Researcher: A methionine sits near one end of a helix on protein-ribulosamine 3-kinase, within the site facing our 80-residue minibinder.

The target is: MEQLLRAQLHTKTLRAFGSSGGGCISEGYAYYTDTGPVFVKVNRRAQARQMFEGEMASLEALRNTGLVRVPKPMKVIDLPGGGAVFVMEHLKMKSLGRLWGGGC

The starting binder is: SEKKKKKELVKGLKRQLKFHKQLAKQIDSKELREAIKEIEFVVNNPKSFSLRELAKLLVKAIKVVRKVPFGDDNDDFEFN

Predicted structure:
Amino acid sequence: MEQLLRAQLHTKTLRAFGSSGGGCISEGYAYYTDTGPVFVKVNRRAQARQMFEGEMASLEALRNTGLVRVPKPMKVIDLPGGGAVFVMEHLKMKSLGRLWGGGC
Amino acid sequence: SEKKKKKELVKGLKRQLKFHKQLAKQIDSKELREAIKEIEFVVNNPKSFSLRELAKLLVKAIKVVRKVPFGDDNDDFEFN
């Protein structure tokens, strides 16, 4: 996965940070990249690509309203073994008791 | 413009409705069935809803798709 991310994001830096894995999202990872932090969702089911593409389009529409703060979607990438990866802005919520980003 | 923004939200809701219906063929969930009914009503009557109401429904639709098949309760949405 990391080699795929470096190639598809055109980044030399890909350094994992924060908590990853199962509490809030089935498979979610935060990385520092050459252009800043990103959040990556992984889903290995056959429907993953369709789900992530639908979510990406919806997040763009929501962002364009100005009514809701959502992570900026970046890319949906097919996994060679099946499933997909959805890359988005790593978003840090500013409320103290509710630190919710694009990750847990 | 608000009219253009509403069109994009309705387009998003129609896309979500299609995926919800596909999930419903494989997963028996009351939450999924209720979401389908709500989204169908709104997309068939879009002029009856404000921009904010459409946005809140689209957020809810995304959350259902996260939760029902994957158990993901993540909420990364913050309304103004």

Modeller: That is target M51, touched by binder F19, V65 and F70. The binder's first and third helices lie along the target helix, while its tail follows target residues 66 to 71. All structures and binding effects here are predictions rather than measurements. Each candidate is compared with its parent, the best design so far.

Researcher: What do the binder substitutions F70M and E78Q do?

Modeller: The predicted effect is negative. Ending helix 3, M70 keeps target N43 and M51 but loses R45. In the tail, neutral Q78 retains the backbone hydrogen bond to target R69, but gives up the salt bridge and contact with target M93.

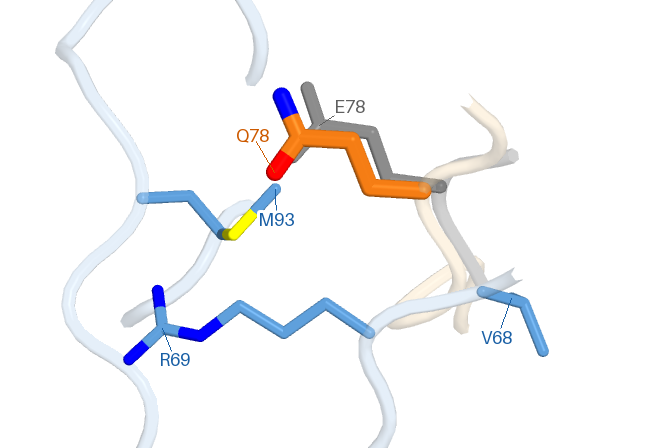
E78Q beside target R69 and M93, with the old side chain gray, the new orange and target residues blue. The close-ups each come from a single predicted structure, whose polar contacts are dashed; the discussion ignores those that don't recur across predictions.

Researcher: And E78Q with D75N?

Modeller: That is expected to hurt too. Tail position 75 has no stable partner either way, while Q78 suffers the same losses, a plausible cause despite a new salt bridge from binder D72 to target K41.

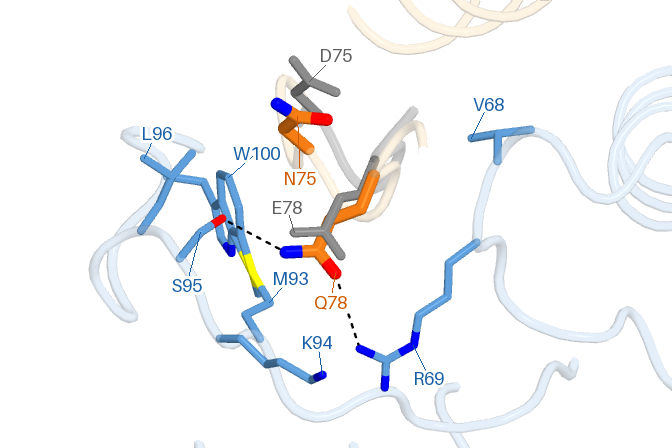
E78Q and D75N with target R69, M93 and W100.

Researcher: What about L58V, D76T and F77Y?

Modeller: The predicted effect is neutral, so the parent stays. In a shifted pose, the smaller V58 on helix 3 keeps target L62 but loses target S58. T76 leaves target P71, which Y77 picks up in place of V68.

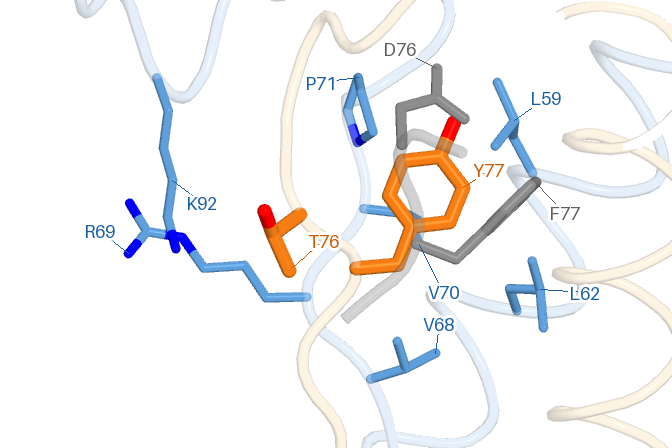
F77Y and D76T among target L59, V68, V70 and P71.

Researcher: How do L9V and F19S fare on helix 1?

Modeller: They are expected to hurt. L9 covers target A61, L62 and T65, and F19 covers target Q47, Q50 and M51; their shorter replacements only graze these patches. The binder shifts, losing hydrogen bonds to target Q47 and Q50.

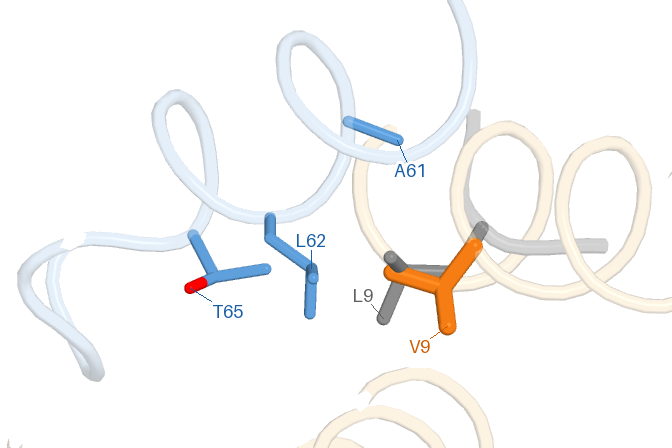
L9V facing target A61, L62 and T65.

Researcher: And K5L with G12Q, on the same helix?

Modeller: The predicted effect is positive, and this candidate becomes the parent. L5 keeps lysine's contacts with target N64 and T65. Where glycine hardly reaches target S58, Q12 rests against both A57 and S58. Filling that space may help, as may replacing a helix-weakening glycine, but neither substitution is isolated.

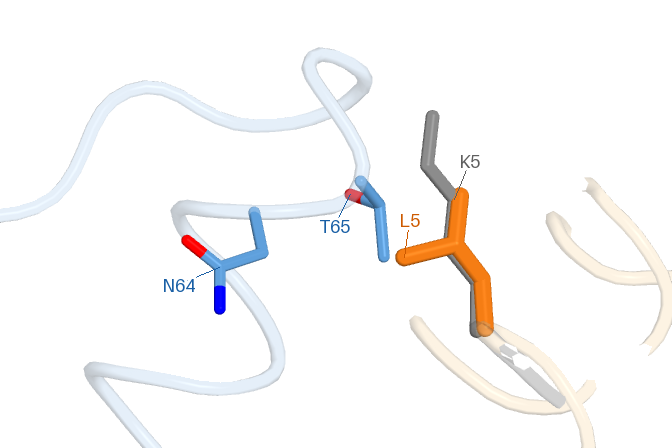
K5L next to target N64 and T65.

Researcher: What follows from Q12N, L23Q and A55E?

Modeller: Together they are expected to hurt. N12 adds a hydrogen bond to target S58, and binder E55, on helix 3, adds one to target T65, while Q23 loses a faint touch on target Q47. However, the pose moves and binder R66 loses its salt bridge to target E55, perhaps outweighing the gains.

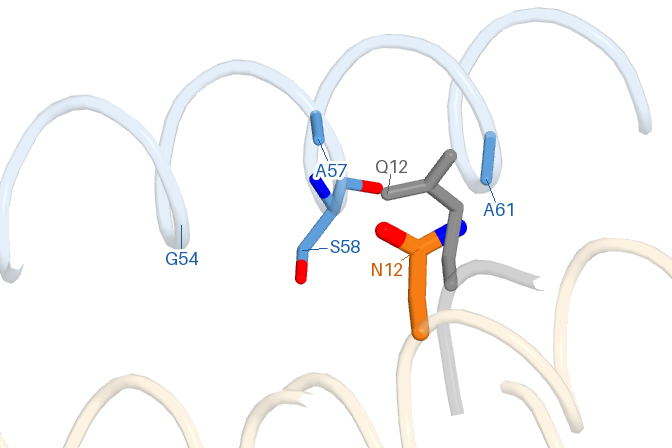
Q12N near target A57 and S58.

Researcher: What about L9R, Q12V and D76Y?

Modeller: The predicted effect is strongly negative, with no reliable placement of the binder. Arginine may fit poorly in leucine's largely nonpolar patch, and valine suits helices less than glutamine. What becomes of position 76's contacts with target P71 and M93 is unknown.

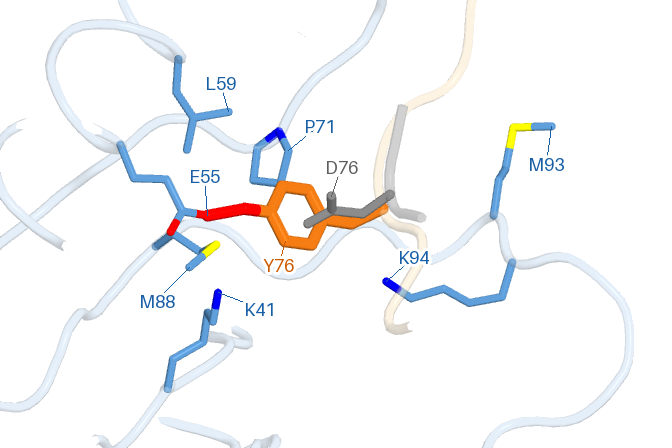
D76Y with target L59, P71 and M93.

Researcher: And L58Y, N74R and D76E?

Modeller: These are expected to hurt badly, and again no dependable arrangement emerges. In the parent, binder L58 sits against target S58 and L62, where tyrosine may be too bulky. The tail substitutions, near target L99 and P71, could also contribute.

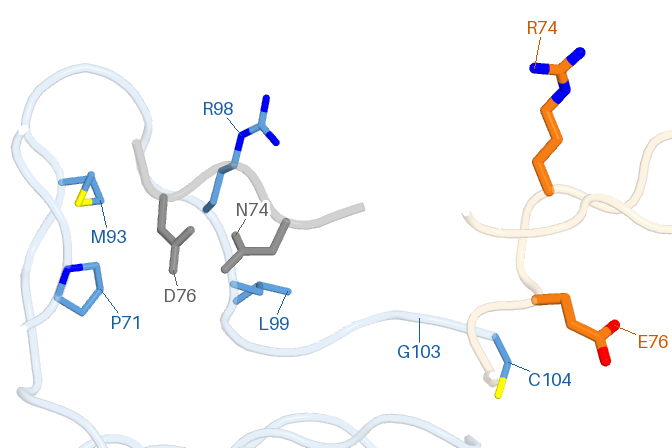
D76E and N74R, overlaid on the parent's pose, near target P71, M93 and L99.

Researcher: How about F70Y with F77L?

Modeller: The pair has a negative predicted effect. Y70 hydrogen-bonds to target N43 but leaves M51. L77 loses phenylalanine's hold on target L59, V68 and V70, suggesting that this hydrophobic patch prefers an aromatic ring's reach.

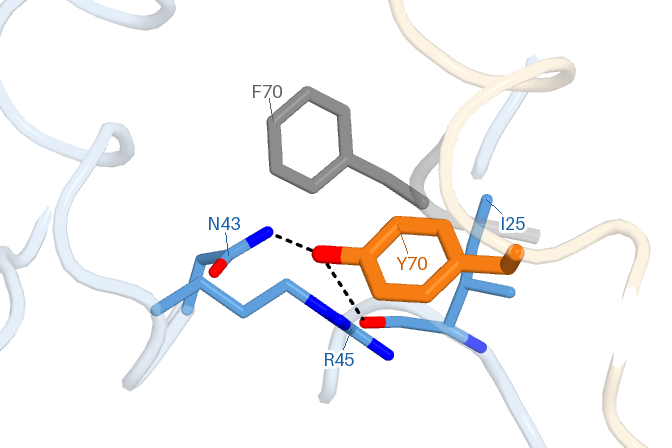
F70Y near target I25, N43 and R45, with the parent overlaid on the new pose.

Researcher: And Q16E with F19L?

Modeller: They are expected to hurt. The binder sits differently, with E16 keeping only one of glutamine's light contacts, at target S58. L19 loses target Q47 and Q50 and merely brushes M51, so being hydrophobic may not suffice there.

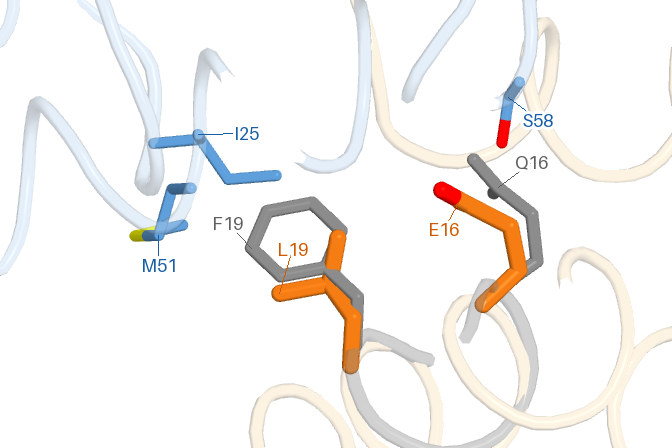
F19L and Q16E near target M51 and S58, with the parent overlaid on the new pose.

Researcher: What do A55M, D72Y and D75W give?

Modeller: A large negative predicted effect. M55 spreads across target L62, T65, L67 and V68, but the pose shifts and other helix contacts disappear. Neither new tail aromatic finds a steady partner, and the salt bridge to target K41 is gone.

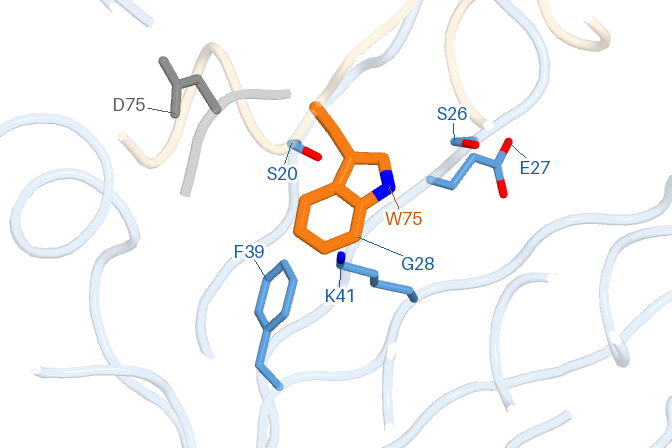
D75W with target E27, F39 and K41, the parent overlaid on the new pose.

Researcher: What about L9P, R15L and L58Q?

Modeller: They are expected to hurt greatly, leaving no trustworthy pose. Proline probably disrupts helix 1, while glutamine puts a polar group where leucine meets target L62. The role of R15, which touches target G54 in the parent, cannot be separated.

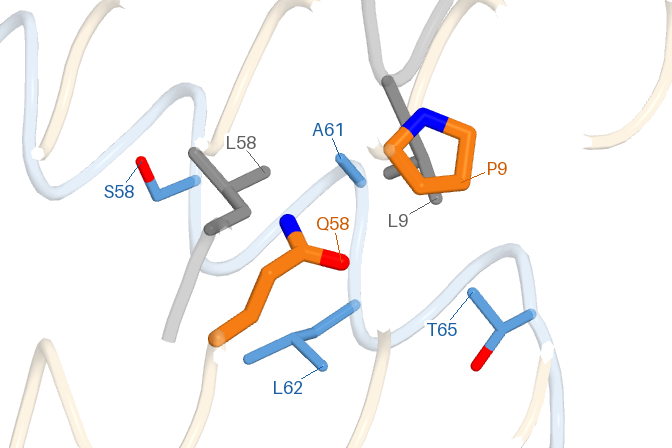
L58Q and L9P with target S58, A61, L62 and T65.

Researcher: And L9I, R15S and R52T?

Modeller: Here the predicted effect is negative. I9 preserves leucine's partners, but S15 loses target G54, and T52 on helix 3 scarcely reaches target L67. Losing the long arginines seems the likelier cause.

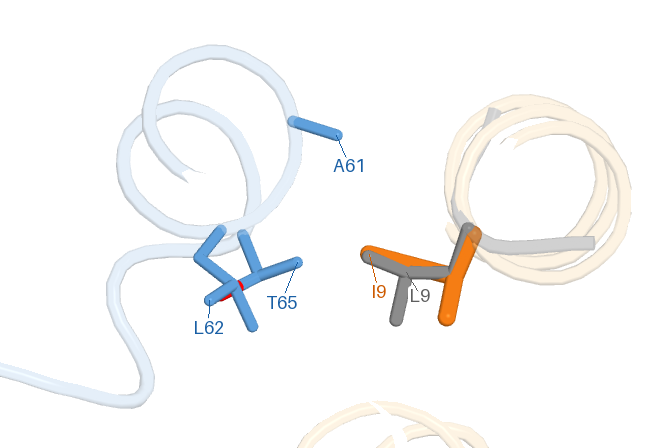
L9I against target A61, L62 and T65.

Researcher: How do P69M, F70M and E78Q fare?

Modeller: They are expected to help, and all three pass into the new parent. At the end of helix 3, proline only skims target R45. M69 lies against target R45, Q47 and M51, and its backbone hydrogen-bonds to N43. M70 now meets target K41, M51 and F52, while Q78 again forfeits its salt bridge. Since F70M with E78Q is unfavorable in the starting design, P69M probably drives the gain, though the parents differ.

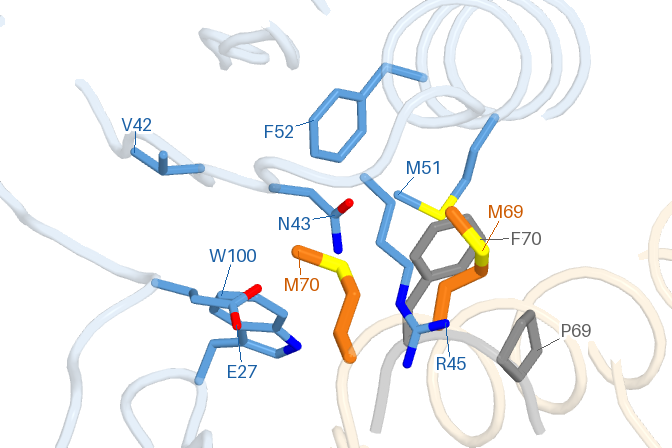
F70M and P69M among target N43, R45, M51 and F52.

Researcher: What about F19N, I27R and Q78F?

Modeller: Little change is predicted, and the parent stays. N19 hydrogen-bonds to target Q50 and still touches M51. F78 keeps the backbone bond to target R69 and adds M93. In a loop, R27 brings a positive charge near target R45, possibly offsetting those gains.

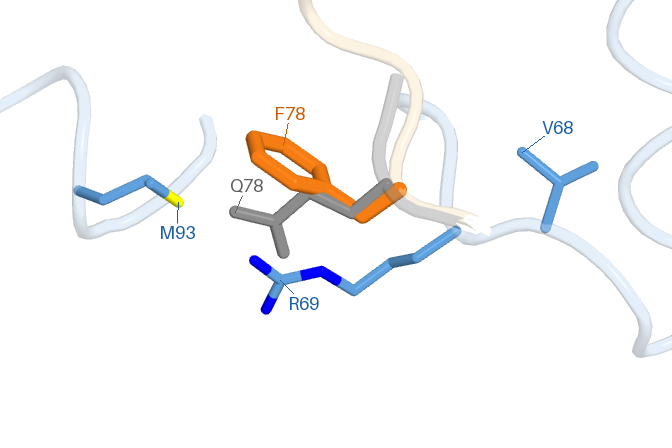
Q78F beside target V68, R69 and M93.

Researcher: And Q12P with Q26E?

Modeller: The predicted effect is neutral, so neither is kept. P12 retains target S58 but loses A57, and E26 preserves the hydrogen bond to target Q47. A new salt bridge from binder R15 to target E53 may compensate, though the contacts do not explain why this helix tolerates proline.

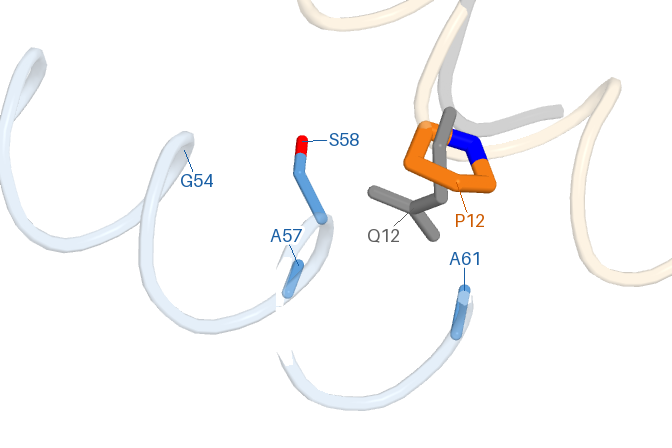
Q12P near target A57 and S58.

Researcher: Which design is best overall?

Modeller: The one carrying K5L, G12Q, P69M, F70M and E78Q. It is predicted to be far better than the start, with a confidently modelled interface.

Its sequence is: SEKKLKKELVKQLKRQLKFHKQLAKQIDSKELREAIKEIEFVVNNPKSFSLRELAKLLVKAIKVVRKVMMGDDNDDFQFN

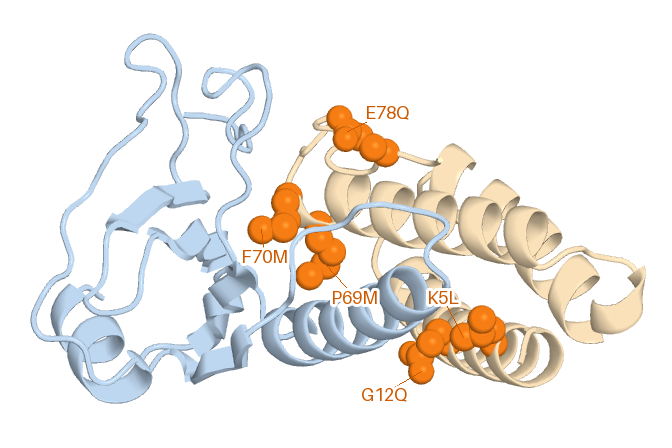
The final complex, with the target pale blue, the binder pale orange and substituted side chains as orange spheres.

Researcher: What does this target want from a binder?

Modeller: The predictions favor medium-sized nonpolar side chains at binder positions 9 and 58 against the target helix, with L5 and Q12 alongside and arginines retained at 15, 52 and 66. Around target M51, they favor methionines at binder 69 and 70 together, and a residue at 19 that reaches target Q50, by ring packing or hydrogen bond. In the tail, they favor an aromatic at 77 and backbone bonds from 78 and 80 to target R69 and L67; the side chain at 78 can vary.

The cautions come from combined substitutions, so they are tentative: the predictions favor avoiding arginine or proline at binder 9, tyrosine or glutamine at 58, large residues at 55, and aromatics replacing the tail's aspartates.